A helical surface that mixes oily side chains with acidic ones sets a binder a chemical problem: it has to cover the nonpolar patches without stranding the nearby charges away from water or a hydrogen-bond partner. Our site on the bacterial toxin ParE1/3/4 is such a surface, and our binder is a nanobody.

The target sequence: MSVRGKRVVLRREAVRSIDDAVDHYLQEAGAAVALKFVAALEEAWRHLRDFPSTGALRYGAELTIPGLRFWPLNKFPYLVFYIEREDEVDVLLVLHGSRDIPASLQADA

The starting nanobody: QVQLQESGGGLVQAGGSLRLSCAASGRTFSIYAVGWFRQAPGKEREFVAAINLKTGSTNYADSVKGRFTISRDNAKNTVYLQMNSLKPEDTAVYYCAALPKPSRDGDFLYWGQGTQVTVSS

Backbone model:
Amino acid sequence: MSVRGKRVVLRREAVRSIDDAVDHYLQEAGAAVALKFVAALEEAWRHLRDFPSTGALRYGAELTIPGLRFWPLNKFPYLVFYIEREDEVDVLLVLHGSRDIPASLQADA
Amino acid sequence: QVQLQESGGGLVQAGGSLRLSCAASGRTFSIYAVGWFRQAPGKEREFVAAINLKTGSTNYADSVKGRFTISRDNAKNTVYLQMNSLKPEDTAVYYCAALPKPSRDGDFLYWGQGTQVTVSS
Repeated sequence: MSVRGKRVVLRREAVRSIDDAVDHYLQEAGAAVALKFVAALEEAWRHLRDFPSTGALRYGAELTIPGLRFWPLNKFPYLVFYIEREDEVDVLLVLHGSRDIPASLQADA
Repeated sequence: QVQLQESGGGLVQAGGSLRLSCAASGRTFSIYAVGWFRQAPGKEREFVAAINLKTGSTNYADSVKGRFTISRDNAKNTVYLQMNSLKPEDTAVYYCAALPKPSRDGDFLYWGQGTQVTVSS
């Protein structure tokens, strides 16, 4: 489809969370894993750009964040948290699935 | 902001060698790592080798260990893949990828256009 869908835009906290994950993988697992992790993020961005309504709504009502969805990364234990806006996909955080997700999302509010 | 250009591909007989180059231009000072990936027709893209530009540490896929060596020349902003003892199974388009510091634009890897390596038996 020549229409690219909505632009994916990352909040500062999302950028910070990705940077932390990349640094972790570079230090603990090596450049190969870090590159694969970022490639998985790019795959997620391409999917969410075109199909933003496919993420799960599980946490939105609980946290009083209207429209909050998440999308799991392929082959990595990370979740992309985002809100679909009129003109963009607004990515709030990228969190390891073992984190306290309600606490992490409320600390960024 | 970073452009990558691969070169050095071509046709070579099994047992031969090639050196691929990945030349980077633009804002190269923020690049954390560079890797090589390859894709044969009808197959998934697979990891080949990577170098951490901060530490110099390297990683290799098991299928290329002992035959391929990734290295860098910081003065030329270029990463190399020395490929020795080539096998027909190494036939693929080889891509380099650069990992910069994450940004708000959602584009975290810069990819080259690829260079074809063909190993004849």

All structures and binding effects here are computed estimates that experiments would need to confirm. Numbering runs sequentially along each chain, with no antibody scheme. Each candidate is made from the best design so far, called the parent, and compared with it.

## Candidate 1: Y32G/L109G

The predicted verdict on Y32G/L109G is reduced binding. In the parent, Y32 of CDR1 hydrogen-bonds to target D19 and rests on target V22 and L26, while L109 of CDR3 covers target V38, A39 and E42. Glycine gives up those contacts, leaving only the backbone hydrogen bond from position 109 to target E42. Either deletion could account for the drop.

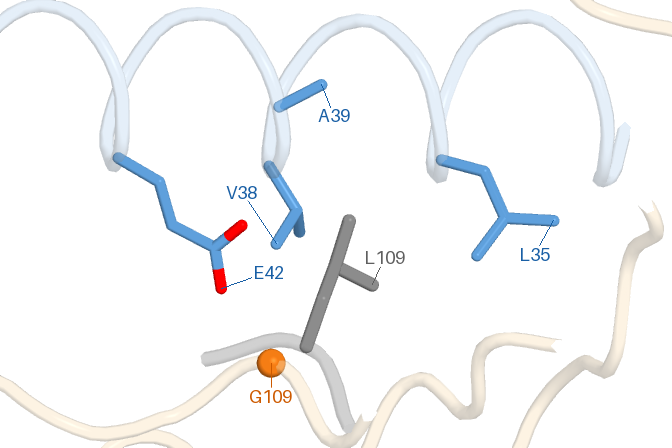
L109G beside target L35, V38, A39 and E42, with the old side chain gray, the new one orange and target residues blue. The close-ups each come from a single predicted structure, whose polar contacts are dashed; a bond that most other predictions lack is treated as absent in the text.

## Candidate 2: I51K/N52P

For I51K/N52P, computed affinity declines from the parent. In CDR2, position 51 only grazes target A31 before and after, while proline at 52 settles more closely against it. These contacts don't explain the decline.

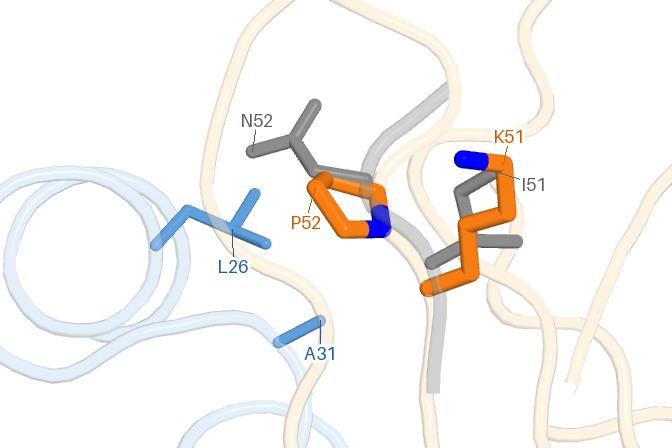
N52P and I51K near target L26 and A31.

## Candidate 3: A33L/L109F

All told, the A33L/L109F variant is predicted to bind more weakly. Leucine at 33 in CDR1 reaches target L26, A31 and L35, phenylalanine at 109 adds target L35, and binder D107 gains a salt bridge to target R49. Extra contact evidently isn't enough, perhaps because the larger side chains fit awkwardly.

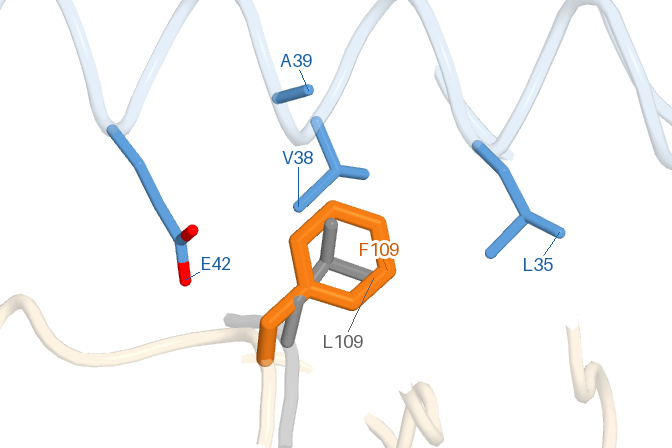
L109F with target L35, V38, A39 and E42.

## Candidate 4: V34A/A97Q

Bearing V34A/A97Q, the binder is expected to hold the target less strongly. Position 34 in CDR1 stays marginal, while glutamine at the base of CDR3 meets target L35. The salt bridge from binder D107 to target R49 appears again, but binder L109 loses its backbone bond to target E42. That loss, or a polar amide against leucine, may be the cost.

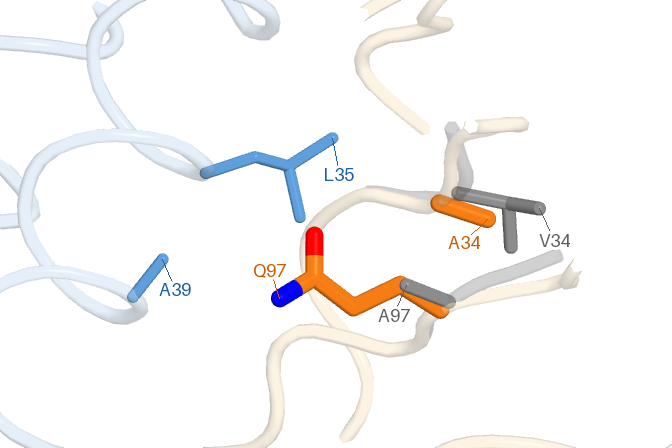
A97Q and V34A near target L35 and A39.

## Candidate 5: I51G/L109E

Introduced into the parent, I51G/L109E produces a large predicted loss in binding. The complex can't be modelled reliably, so the new contacts are unknown. Glutamate at 109 might repel target E42, and glycine might loosen CDR2.

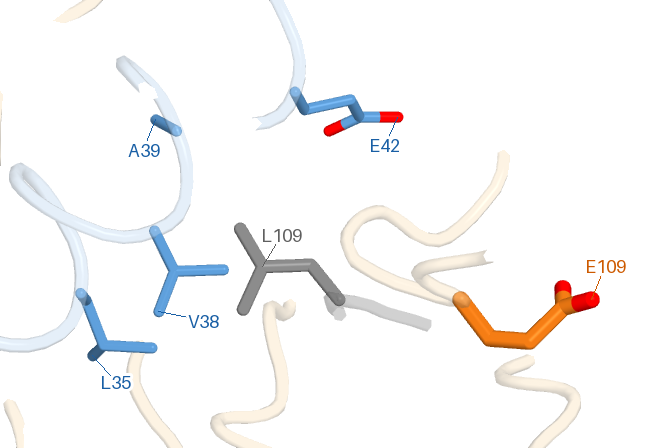
L109E with target L35, V38, A39 and E42.

## Candidate 6: Y32V/I51F

The computed verdict on Y32V/I51F is essentially unchanged binding, so the parent stays. Valine at 32 keeps target L26 but lets go of target D19 and V22, and position 51 remains peripheral. Binder P102 trades target I18 for D23. The tyrosine's hydrogen bond looks dispensable, at least in this pairing.

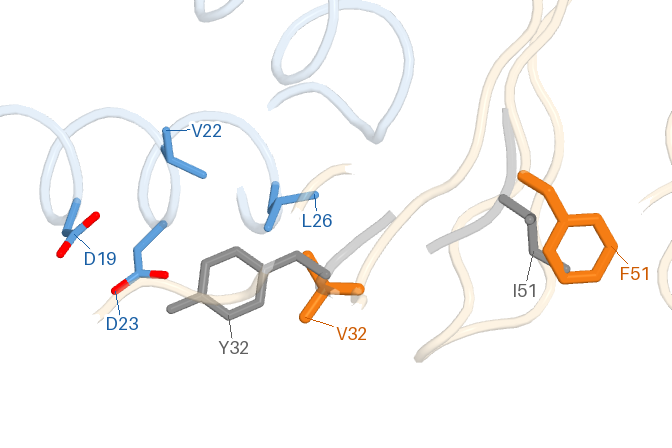
Y32V and I51F with target D19, V22, D23 and L26.

## Candidate 7: D105S/L109F

With D105S/L109F, predicted affinity falls below the parent's. Position 105 in CDR3 only brushes target V8 either way. Phenylalanine at 109 keeps the leucine's contacts and adds target L35, which binder L99 now touches too. Nothing in these contacts clearly accounts for the fall.

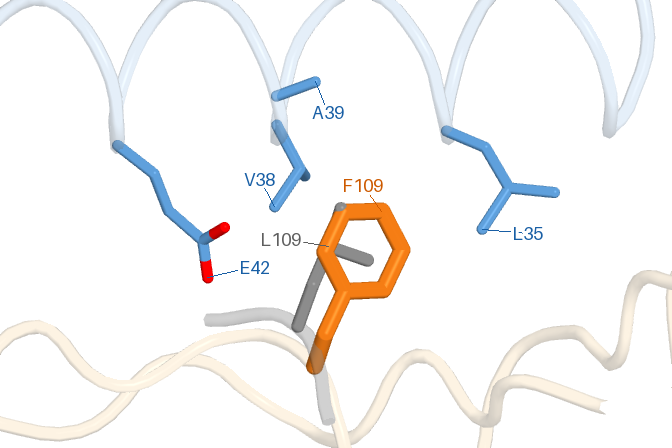
L109F alongside target L35, V38, A39 and E42.

## Candidate 8: L99F/R104S

Overall, the L99F/R104S variant binds more weakly in the model. Within CDR3, phenylalanine at 99 extends from target A34 and V38 to V22 and L35. Serine at 104 keeps the backbone pairing with target L10 but lacks arginine's additional hydrogen bond there. Binder F47 and N59 also lose their holds on target K36 and A32, which may outweigh the added coverage.

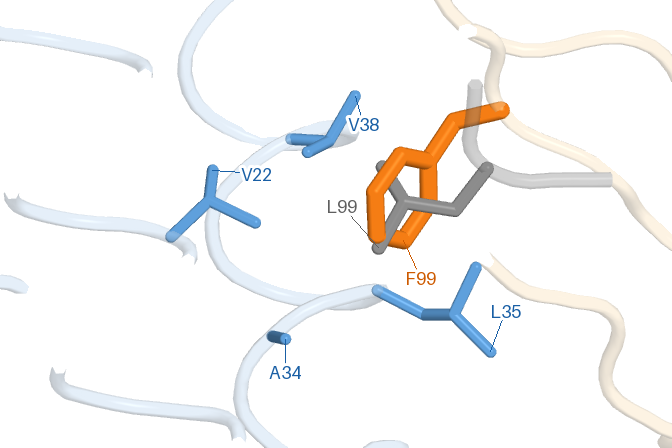
L99F among target V22, A34, L35 and V38.

## Candidate 9: N52V/L109R

Carrying N52V/L109R, the nanobody is predicted to bind far less strongly. Valine at 52 sits against target A31, and arginine at 109 forms a salt bridge with target E42 while still touching target V38 and A39. Both look attractive, so the contacts leave the result unexplained. In general, a salt bridge may not repay the cost of stripping water from its charges.

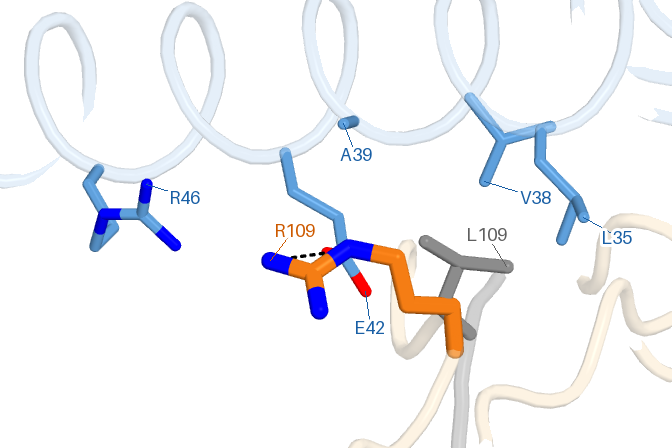
L109R with target L35, V38, A39, E42 and R46.

## Candidate 10: L99Y/F108W

Placed in the parent, L99Y/F108W brings a steep loss in computed binding. Tyrosine at 99 exchanges target A34 for V22. Binder F108 nestles among target L10, I18, V38 and W45, and tryptophan there loses V38. The bulkier rings may be hard for this CDR3 arrangement to accommodate.

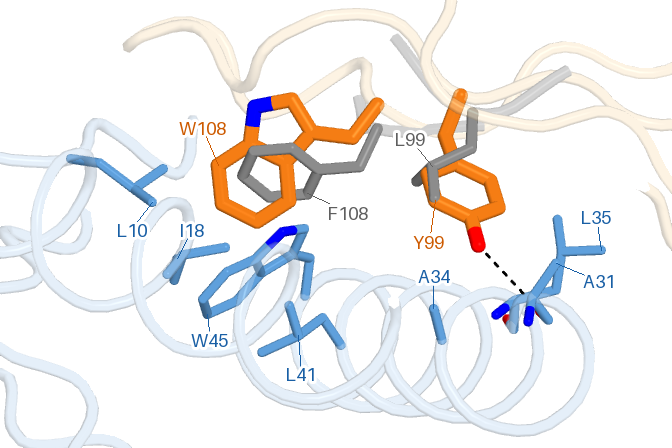
F108W and L99Y with target residues including L10, I18, A34 and W45.

## Candidate 11: G106L/L109F

For G106L/L109F, the modelled verdict is reduced binding. Leucine at 106 loses glycine's faint contact with target L10 and W45. Phenylalanine at 109 now lies on target V38 and L41, without the backbone bond to target E42. L109F recurs in weaker candidates, which casts suspicion on it, though it always has a partner swap.

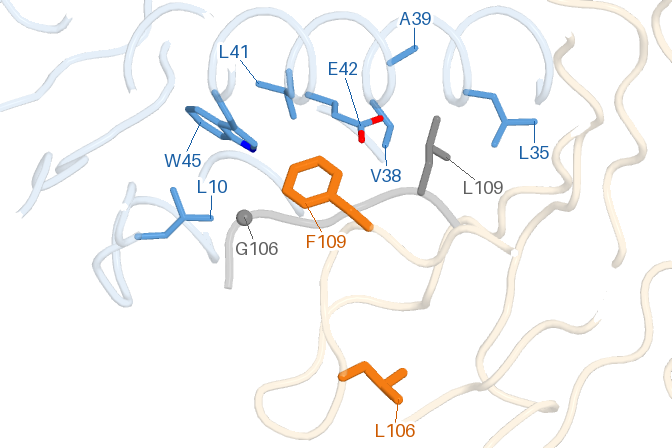
L109F and G106L with target residues including L10, V38, L41, E42 and W45.

## Candidate 12: A50Q/L99I

Predicted affinity for A50Q/L99I drops far below the parent's, and no dependable binding arrangement emerges. In the parent, A50 of CDR2 sits against target A31, and L99 against target A34 and V38. A longer side chain at 50 or different branching at 99 could upset that fit.

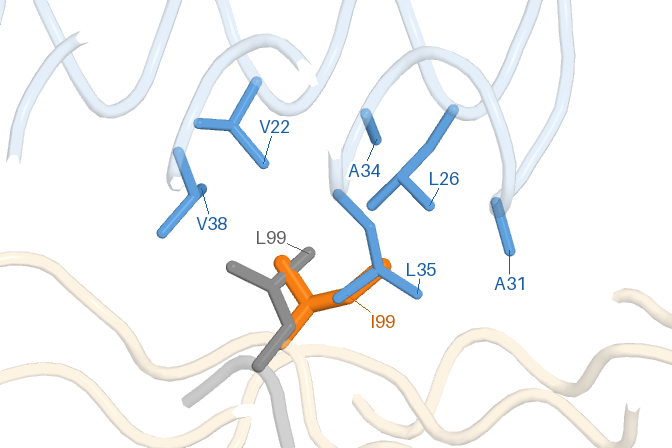
L99I with target V22, L26, A31, A34, L35 and V38.

## Candidate 13: L99N/L109M

Taken together, L99N/L109M is expected to weaken binding greatly. Both parent leucines touch target V38, but the variant's placement is too uncertain to read. Putting polar asparagine on a nonpolar patch is a plausible cause, although methionine may contribute.

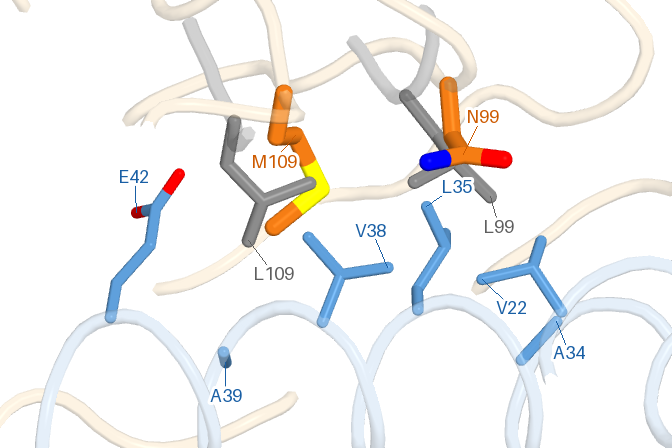
L109M and L99N with target V22, A34, L35, V38, A39 and E42.

## Candidate 14: D107W/F108R

Bearing D107W/F108R, the binder is predicted to bind more strongly, and it becomes the parent. Aspartate at 107 only skimmed target E42, whereas tryptophan lies across target D19, V22 and L26. Arginine at 108 leaves the phenylalanine's pocket and hardly engages the target.

The nanobody shifts, and binder N59 loses its bonds to the backbone of target A31 and A32. CDR3 seems to have traded one aromatic anchor for a better-placed one, though the credit belongs to the pair of swaps.

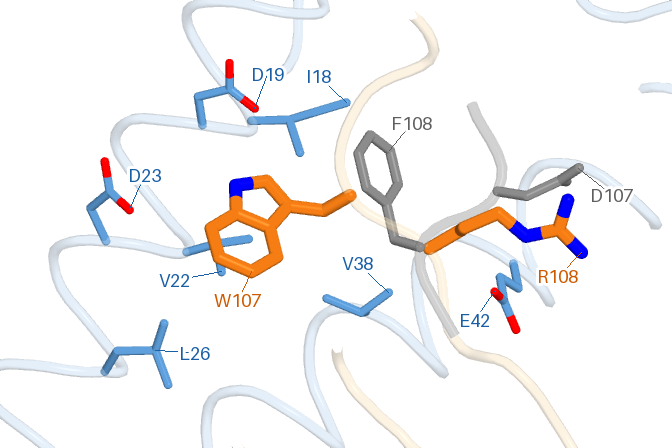
D107W and F108R, with the old binder overlaid on the new pose, near target residues including D19, V22, L26, V38 and E42.

## Candidate 15: G35R/N59F

Added to this parent, G35R/N59F causes a large predicted loss in binding, with no trustworthy model of the complex. Binder G35 lay just within reach of target L35, and binder N59 rested on target A32. There may be too little room for the larger replacements.

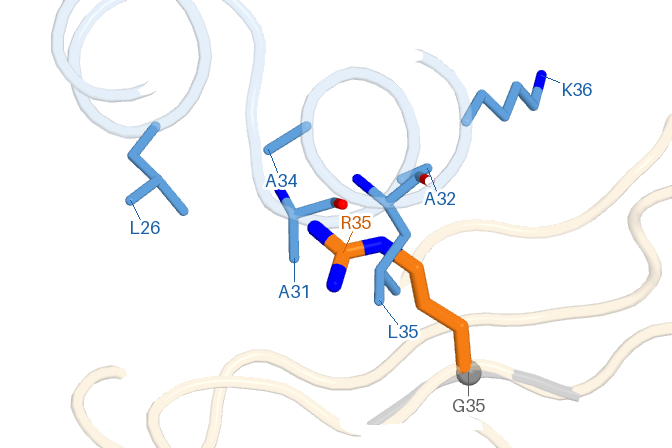
G35R, overlaid on the earlier design's pose, with target L26, A31, A32, A34, L35 and K36.

## Candidate 16: T55E/D105Y

The predicted verdict on T55E/D105Y is improved binding, and both swaps carry forward. Neither position 55 in CDR2 nor 105 in CDR3 has a persistent target contact before or after, and binder N59 slips off target A32. The contacts offer no explanation for this gain.

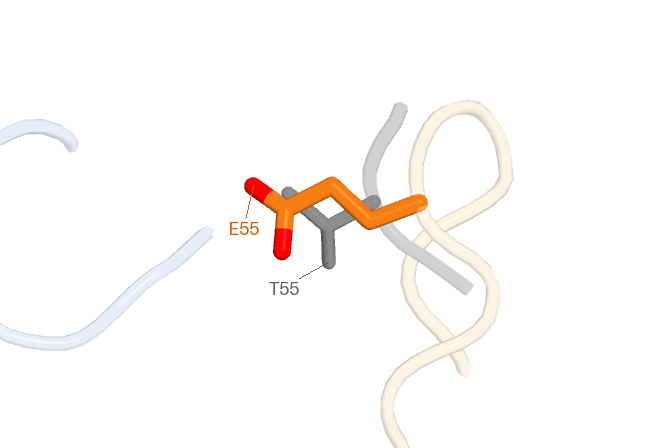
T55E, with the old binder overlaid on the new pose and no target residue close enough to draw.

## Candidate 17: N52D/G106T

Computed affinity for N52D/G106T improves on the parent, so this candidate takes its place. Aspartate at 52 keeps the contact with target A31 and adds a hydrogen bond to its backbone. That alanine begins a helix, where exposed backbone NH groups typically welcome a carboxylate.

Threonine at 106, where glycine had no lasting contact, touches target V15 and hydrogen-bonds to target D19, while binder W107 gives up its own bond to that aspartate. Either swap, or both, could supply the gain.

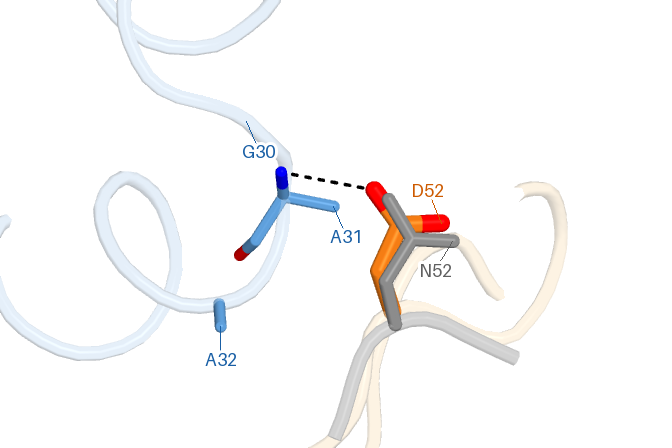
N52D beside target G30, A31 and A32.

## Candidate 18: A33I/L109R

All told, the A33I/L109R variant is predicted to bind far more weakly. Isoleucine at 33 keeps target L35 but exchanges target A31 for L26, and arginine at 109 again bridges to target E42. The nanobody moves, separating binder F37, F47 and A50 from target A39, K36 and A32, respectively. Even another salt bridge, from binder K101 to target D19, apparently fails to compensate.

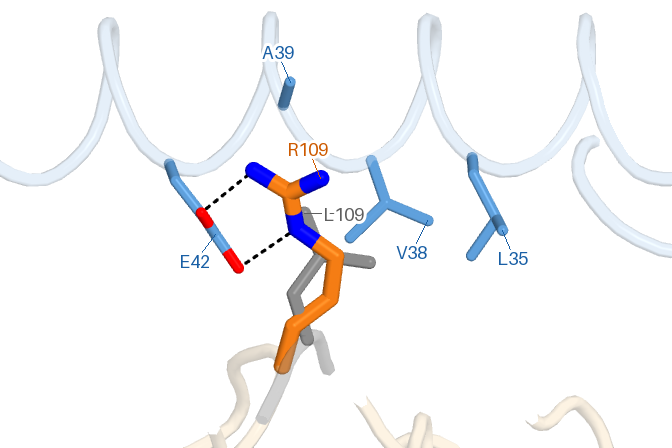
L109R beside target L35, V38, A39 and E42.

## What this target wants

The best design is candidate 17, which carries N52D/T55E/D105Y/G106T/D107W/F108R. It is predicted to bind far better than the starting nanobody, and its interface is modelled with confidence.

Its sequence: QVQLQESGGGLVQAGGSLRLSCAASGRTFSIYAVGWFRQAPGKEREFVAAIDLKEGSTNYADSVKGRFTISRDNAKNTVYLQMNSLKPEDTAVYYCAALPKPSRYTWRLYWGQGTQVTVSS

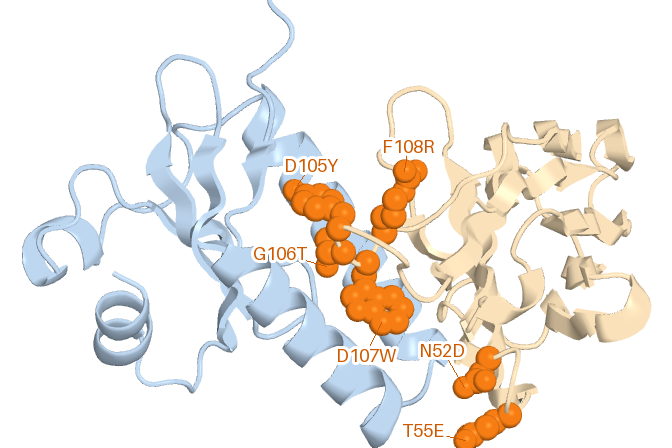
The final complex, with the target pale blue, the binder pale orange and side chains that differ from the start as orange spheres.

The predictions favor well-fitted nonpolar side chains across the target's helices. Binder W107 spans target D19, V22, L26 and V38, binder L99 covers target A34, L35 and V38, and binder L109 covers target V38, A39 and E42. Small alanines at binder positions 33 and 50 sit close to the helix, supported by the binder's aromatic Y32, F37 and F47. In the final model, binder Y105 also reaches target L10.

Around that core, they favor well-placed hydrogen bonds: binder D52 to the backbone of target A31, binder T106 to target D19, binder N59 to target K36, and both binder W111 and the backbone at 109 to target E42.

They argue against replacing the leucines at 99 and 109, especially with a charge at 109, and against enlarging binder positions 33, 35 and 50. Because the swaps come in pairs, those warnings are inferences about each position. On this surface, the predictions favor a snug nonpolar fit edged with hydrogen bonds, and an added contact or salt bridge is not enough reason to keep a swap.